# Side-chain choices in a minibinder against a fungal xylanase

The target was endo-1,4-beta-xylanase 1 from Leucoagaricus gongylophorus.

Target sequence: LPMNTTEPEDFSILSRSGTPSSTGYSNGYYYSWWTDGAAQATYANGGGGQYSLNWSGNNGNLVGGKGWNPGFNGRVIQYSGTYQPNGNSYLSVYGWTLNPLIEYYIVESYGSYNPSSAAARKGSVNCDGANYDILTTTRYNEPSINGTQTFQQFWSVRNPKKNPGGSISGSVSTGCHFTAWGNLGMNLGSTWNYQIVATEGYQSSGFSSITVA

Starting binder: MTLKEDIEQDQEHLREKTEKLEKQLKEEIKKTKDPKDKKELKKMLKMNKKHQRRLKRIENSGETDLKKVEGQVNQLLHDLKLFLEMFWEWVQRR

Predicted complex (target, then binder):
């Protein structure tokens, strides 16, 4: 069937501004760019593992970044560049597993809101010469990469955060975090989905230019 | 801006976005003839209503610990983001 929803189906429910959402590959890196269309946001893939994101208006939700799909248990991720949030934002290793469905974060830096403040703490770990707070939450019948599901979120949040507002760089030994999570009973799934170094924003503004390797 | 003012702005944004989405979903349900698509849109409307009820619960809770309220609001922002991603993916595939 050439068309299954003709006249009333061709529309966008959300008003869109800025670079349209998309996923794909750029210079061998998986990238994901998503926006709710409210913010004036420009996402651009650059050479190698570089991406840039400029967002403004304090009115949109968005996430963008480069990395891999599938992710890998124990990947050592390098990143460097500029991270200048104004308001609520994270710079993190962000990803998902299936079987079970887990959304996970290793947060290197953040803007005005510290994500560790919203969840029950389970412990801490020293990885890559820094301390991270470990926490988990459960989402009940909420949206995910696999439709509406009940699933857990796993977090490592660097304490202290890397300073935003300028140059930023780091190395994230994901295996260190994943092992520490497992020792606390926080078990990732067996099937790996994407694993990216992401800039995420919530009703904020900012600039990010990050090279991932 | 104060923490209280930040929370209130986020709550207002959540209210406005979910109200706009509710209107759009109701209009699309009326326009859509394919029963399968209509069923999916109704499920999405129910999810949007769930998020609206959560917002009202936060607003009406009487909670005085602003850090706790900030956490609840931020989690709803996250859930709404994932809802909109899921919806966008559905629109692209139909």
């Amino acid at each position: 069937l050439p068309m299954n929803t003709t006249e009333p189906e061709d529309f966008s429910i959300l008003s869109r501004s800025g670079t349209p959402s998309s996923t794909g590959y750029s210079n061998g890196y998986y990238y994901s760019w998503w926006t709710d269309g409210a913010a004036q946001a420009t996402y651009a893939n650059g050479g190698g593992g570089q991406y840039s994101l400029n967002w403004s208006g304090n009115n949109g939700n968005l996430v963008g970044g480069k990395g891999w799909n599938p992710g890998f248990n124990g990947r050592v991720i390098q990143y460097s560049g500029t991270y200048q949030p104004n308001g609520n934002s994270y710079l993190s290793v962000y990803g998902w597993t299936l079987n079970p469905l887990i959304e996970y974060y290793i947060v290197e830096s953040y803007g005005s809101y510290n994500p560790s403040s919203a969840a029950a703490r389970k412990g801490s770990v020293n990885c890559d010469g820094a301390n991270y707070d470990i926490l988990t939450t459960t989402r009940y019948n909420e949206p995910s990469i696999n439709g509406t599901q009940t699933f857990q979120q796993f977090w490592s949040v660097r304490n202290p955060k890397k300073n935003p507002g300028g140059s930023i760089s780091g190395s994230v030994s994901t295996g260190c975090h994943f092992t520490a999570w497992g020792n606390l009973g926080m078990n990732l799934g067996s099937t790996w989905n994407y694993q990216i170094v992401a800039t995420e924003g919530y009703q904020s503004s900012g600039f990010s230019s990050i090279t991932v390797a | 801006m104060t923490l209280k003012e930040d929370i209130e702005q986020d709550q207002e944004h959540l209210r406005e976005k979910t109200e706009k989405l509710e209107k759009q979903l109701k209009e699309e349900i009326k326009k859509t003839k394919d029963p399968k698509d209509k069923k999916e849109l109704k499920k999405m409307l129910k999810m949007n209503k769930k998020h609206q009820r959560r917002l009202k619960r936060i607003e009406n809770s009487g909670e005085t610990d602003l850090k706790k309220v900030e956490g609840q609001v931020n989690q709803l922002l996250h859930d709404l983001k994932l809802f909109l991603e899921m919806f966008w993916e559905w629109v692209q595939r139909r």

All structures and binding changes described here were computed predictions, not experimental observations.

## Helix 3 near the target's tryptophans

The first design was E85M+R94Q. Binder Glu85, on helix 3, lay against target Trp34, while Arg94 at the binder's C-terminus grazed target Phe11. The pair was predicted to bind more tightly and became the baseline, the design on which further mutations were made. Met85 kept the Trp34 contact and reached target Val63, whereas Gln94 had no lasting partner. Methionine probably suited this nonpolar patch better than a carboxylate, though neither mutation was tested alone.

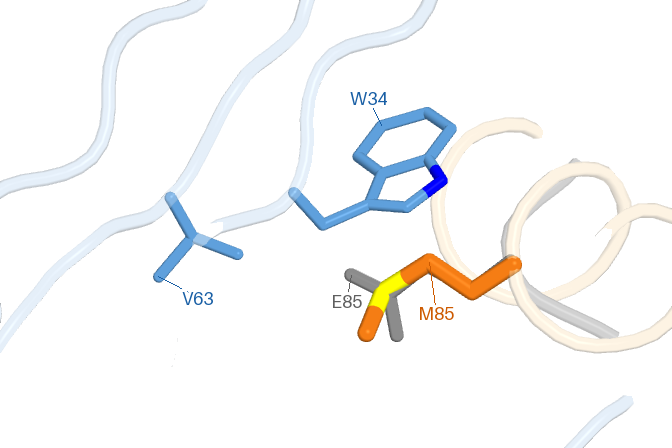
E85M beside target Trp34 and Val63, with the old side chain in gray, the new one in orange and target residues in blue. Each close-up shows one of several predicted models, with close polar atoms joined by dashes; the text follows the consensus of the predictions, so the two can differ.

L82M changed a helix 3 leucine nestled against target Trp96 and Pro143. It was predicted to be neutral and was not kept. Met82 held both partners and added target Ser144, but binder His78 lost its contact with target Tyr105 and its hydrogen bond to target Gln153. The gains and losses may have cancelled.

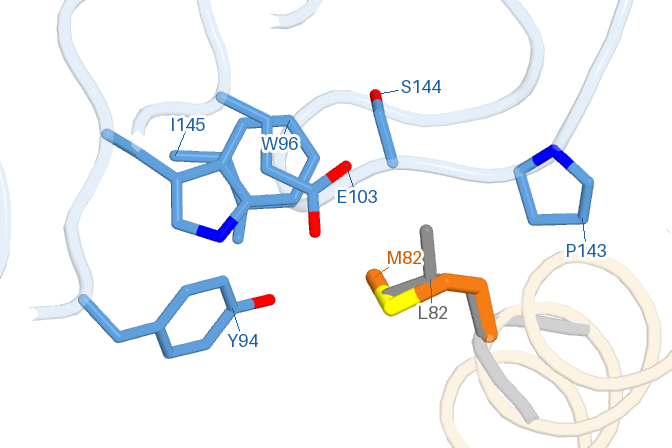
L82M among target Tyr94, Trp96, Glu103, Pro143, Ser144 and Ile145.

## Charged positions on helices 1 and 3

D10N removed the charge from a helix 1 aspartate that hydrogen-bonded to target Gln203. Predicted binding was about the same, so Asp10 stayed. Asn10 only brushed Gln203, suggesting that the hydrogen bond contributed little.

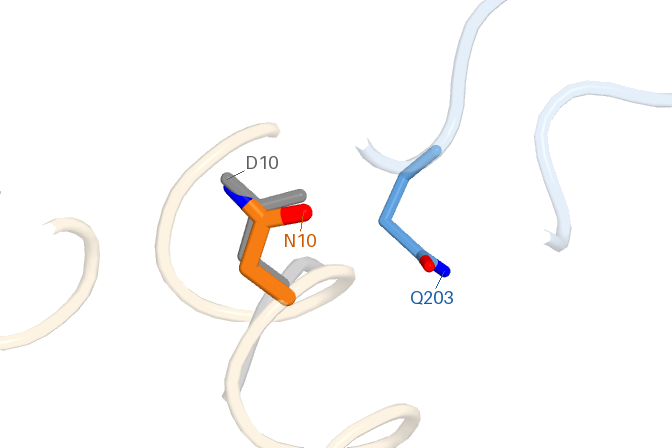
D10N next to target Gln203.

D10H+D79E altered the same position along with binder Asp79, a helix 3 residue that formed a salt bridge with target Arg139 and sat against target Glu142. This design was far inferior by the score and was dropped. His10 hydrogen-bonded to target Asn88 and Gln203, and Glu79 retained the salt bridge, so the contacts offered no clear explanation. A longer acid may have fitted poorly beside Glu142, but the histidine could also have been responsible.

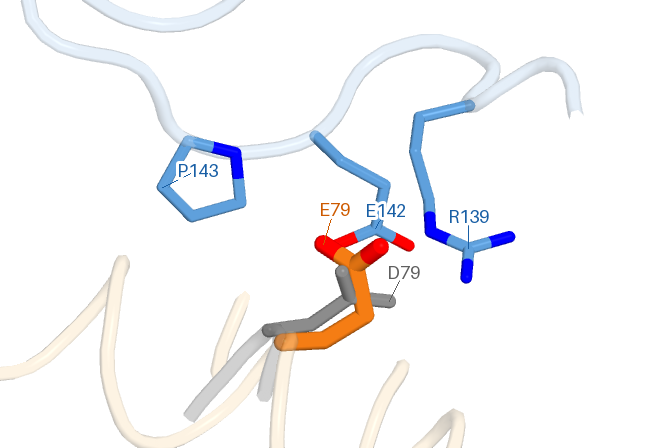
D79E with target Arg139, Glu142 and Pro143.

## Around target Trp34

K81W replaced a helix 3 lysine that ran along target Trp34 and Tyr202, hydrogen-bonded to that tyrosine and paired with target Glu200. The mutant was predicted to bind much more weakly, and Lys81 was retained. Trp81 touched target Trp34, Val63 and Tyr94 but gave up the salt bridge and hydrogen bond. Aromatic bulk apparently could not replace a slender chain with a positive tip.

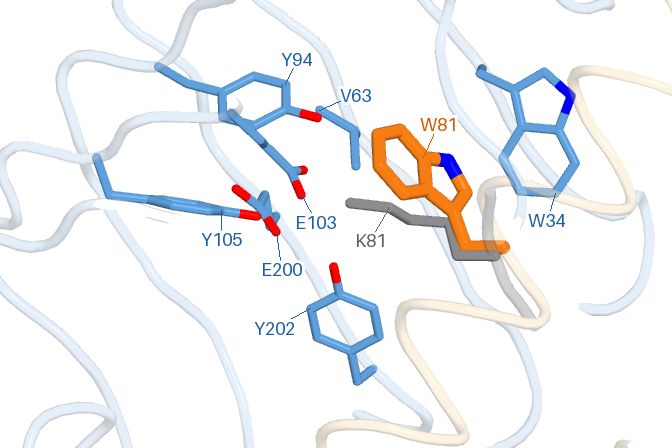
K81W surrounded by target Trp34, Val63, Tyr94, Glu103, Tyr105, Glu200 and Tyr202.

One turn along, L84Q changed a leucine that also leaned on target Trp34. The mutation was predicted to be beneficial and joined the baseline. Gln84 still rested on Trp34 and gained no new partner, leaving the cause uncertain. Perhaps a polar amide was better suited to the edge of this patch.

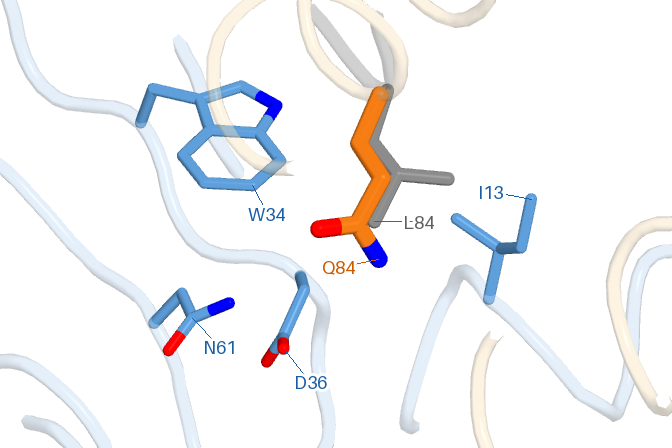
L84Q near target Ile13, Trp34, Asp36 and Asn61.

## The surfaces around target Glu142 and Tyr113

Q24E+H51L combined a helix 1 position that had no persistent target contact with a helix 2 histidine that hydrogen-bonded to target Glu142. The result was level with the baseline by the score, and neither mutation was kept. Glu24 found no stable partner, and Leu51 only skimmed Glu142. The histidine's hydrogen bond seemed dispensable, at least in this pairing.

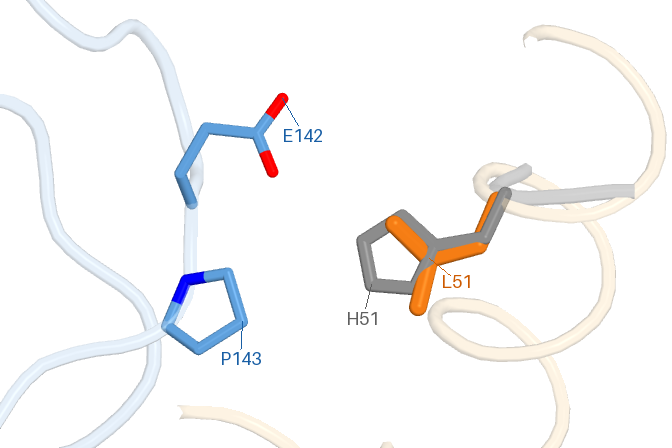
H51L facing target Glu142 and Pro143.

N74F put a ring in place of a helix 3 asparagine that hydrogen-bonded to target Asn88 and touched target Tyr113. It was predicted to be neutral, leaving the baseline unchanged. Phe74 contacted target Asn88, Tyr90, Tyr113 and Tyr202, so broader aromatic packing may have roughly repaid the lost hydrogen bonding.

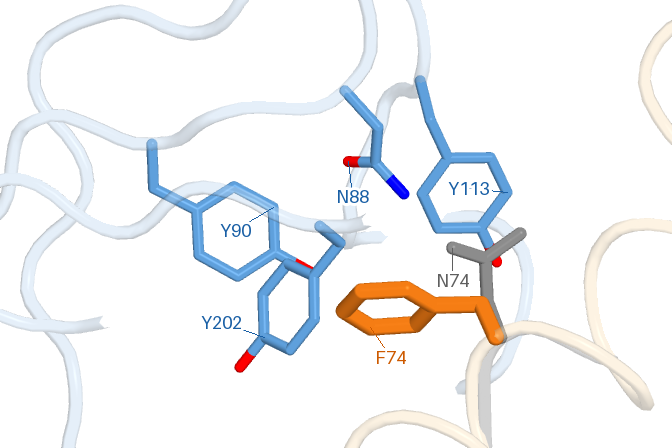
N74F among target Asn88, Tyr90, Tyr113 and Tyr202.

M47N shortened a helix 2 side chain that lay across target Glu142, Pro143 and Thr148. Predicted binding hardly moved, and Met47 stayed. Asn47 hydrogen-bonded to the backbone of target Asn141, while binder Lys50 lost its bonds to the backbone of target Tyr140 and Asn141 and its salt bridge with Glu142. The new bond may have compensated, or those contacts may have mattered little.

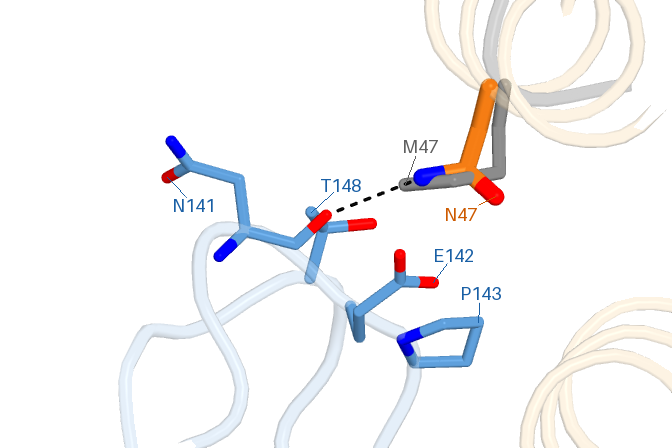
M47N beside target Asn141, Glu142, Pro143 and Thr148.

F83L trimmed a helix 3 phenylalanine resting on target Pro143. This design was slightly superior by the score and became the baseline. Leu83 touched the same proline, with no contact changes elsewhere to explain the gain. A smaller hydrophobic side chain was apparently enough.

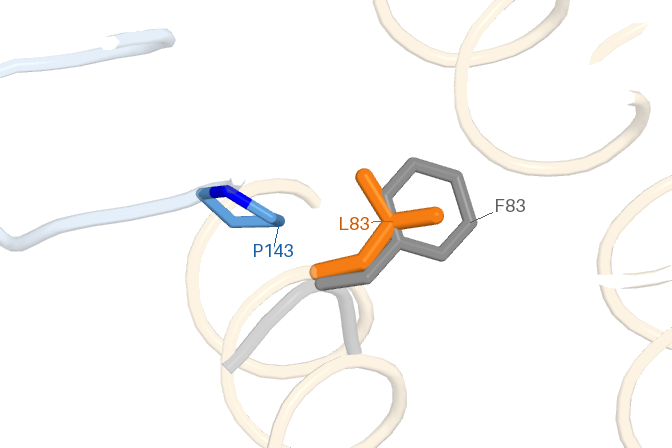
F83L against target Pro143.

Q75E introduced a charge where helix 3 met target Arg139. The mutation was predicted to be neutral and was not carried forward. Glu75 formed a salt bridge with the arginine, while binder Met85 lost contact with target Val63. The cost of stripping water from a carboxylate may have offset the new attraction.

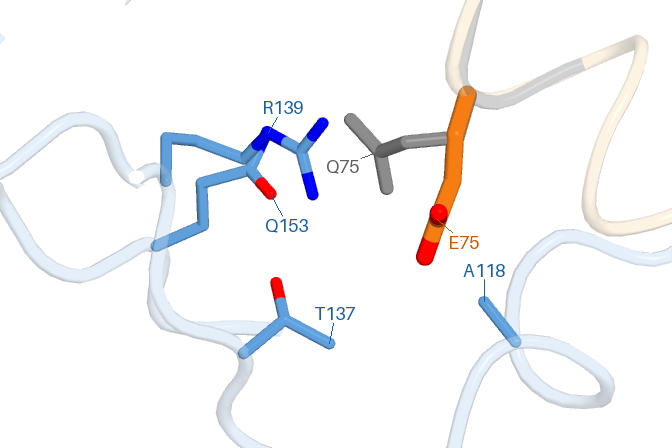
Q75E with target Ala118, Thr137, Arg139 and Gln153.

E70V replaced a helix 3 glutamate lying against target Tyr113. It was predicted to be deleterious, so Glu70 remained. Val70 still touched the tyrosine, but binder Lys50 lost its links to target Tyr140, Asn141 and Glu142. Because the same loss accompanied the neutral M47N, it was an incomplete explanation. Valine's low helix propensity may have contributed.

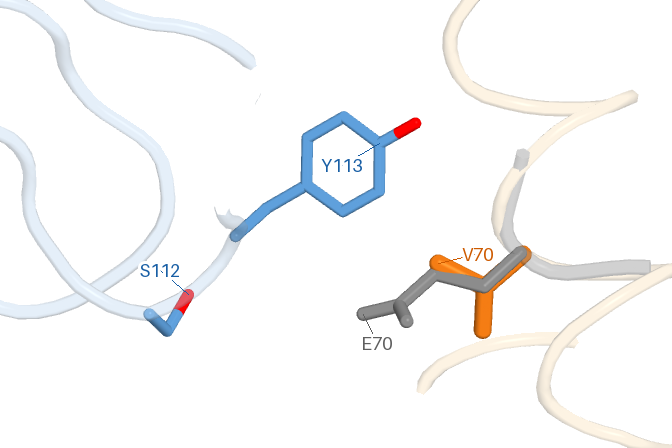
E70V near target Ser112 and Tyr113.

## Helix 1 near target Gln203, with sites on helix 3

D6K+G71A changed a helix 1 aspartate with no regular target partner and a helix 3 glycine that grazed target Tyr113. The design was predicted to bind slightly more tightly, and both mutations entered the baseline. Lys6 hydrogen-bonded to the backbone of target Gln203, and Ala71 lightly touched target Tyr113 and Ser117. The new bond or alanine's stronger helix preference could have helped, but their effects were not separated.

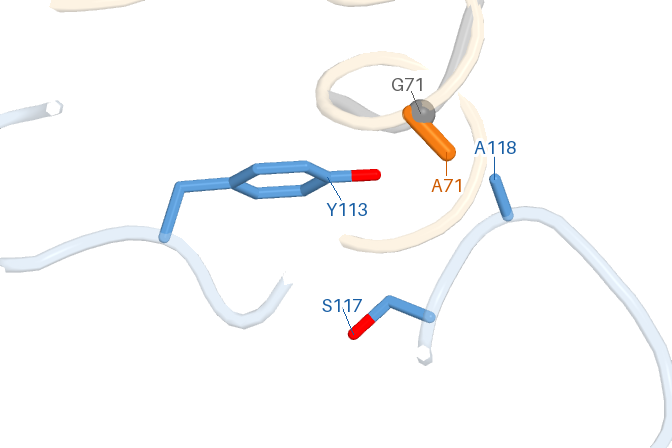
G71A beside target Tyr113, Ser117 and Ala118.

H13L+W88T again involved helices 1 and 3. Binder His13 touched target Asn59 and hydrogen-bonded to target Gln203, while binder Trp88 covered target Ser21, Ser22 and Trp34. Together the mutations were predicted to be neutral and were left out. Leu13 kept the packing without the hydrogen bond, and Thr88 lost the serines but hydrogen-bonded to Trp34. Either both sites were tolerant or opposing effects balanced.

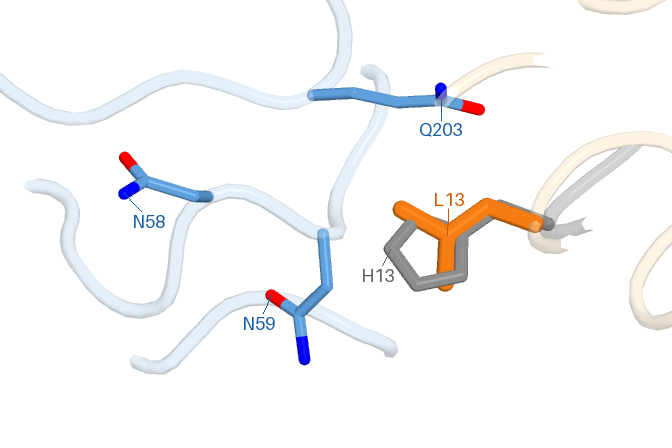
H13L with target Asn58, Asn59 and Gln203.

## The whole interface

The best design carried D6K+G71A+F83L+L84Q+E85M+R94Q and was predicted to bind far more tightly than the start, with a confidently modelled interface.

Final binder: MTLKEKIEQDQEHLREKTEKLEKQLKEEIKKTKDPKDKKELKKMLKMNKKHQRRLKRIENSGETDLKKVEAQVNQLLHDLKLLQMMFWEWVQRQ

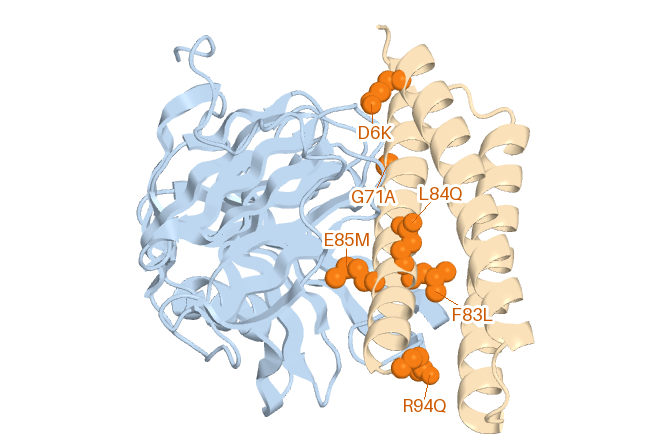
The final complex, with the target in pale blue, the binder in pale orange and side chains that differ from the start as orange spheres.

Helix 3 carried most of the modelled interface. The predictions most clearly favored keeping binder Lys81, whose chain lay along target aromatics while its charge met target Glu200. Nearby, binder His78 hydrogen-bonded to target Glu103, Gln153 and Tyr202, although it was never varied, and binder Asp79 paired with target Arg139.

Around target Trp34, the predictions favored glutamine at binder position 84 and, as part of a pair, methionine at 85. Against target Pro143, leucines sufficed at binder positions 82 and 83. Binder Lys6 and Ala71 together offered a small predicted gain.

The changes to avoid in the binder were tryptophan at 81, valine at 70 and the combination of His10 with Glu79. Extra aromatic packing at 74 and an added salt bridge at 75 brought no predicted benefit, so a side chain's fit to its surroundings appeared to matter more than how much of the target it touched.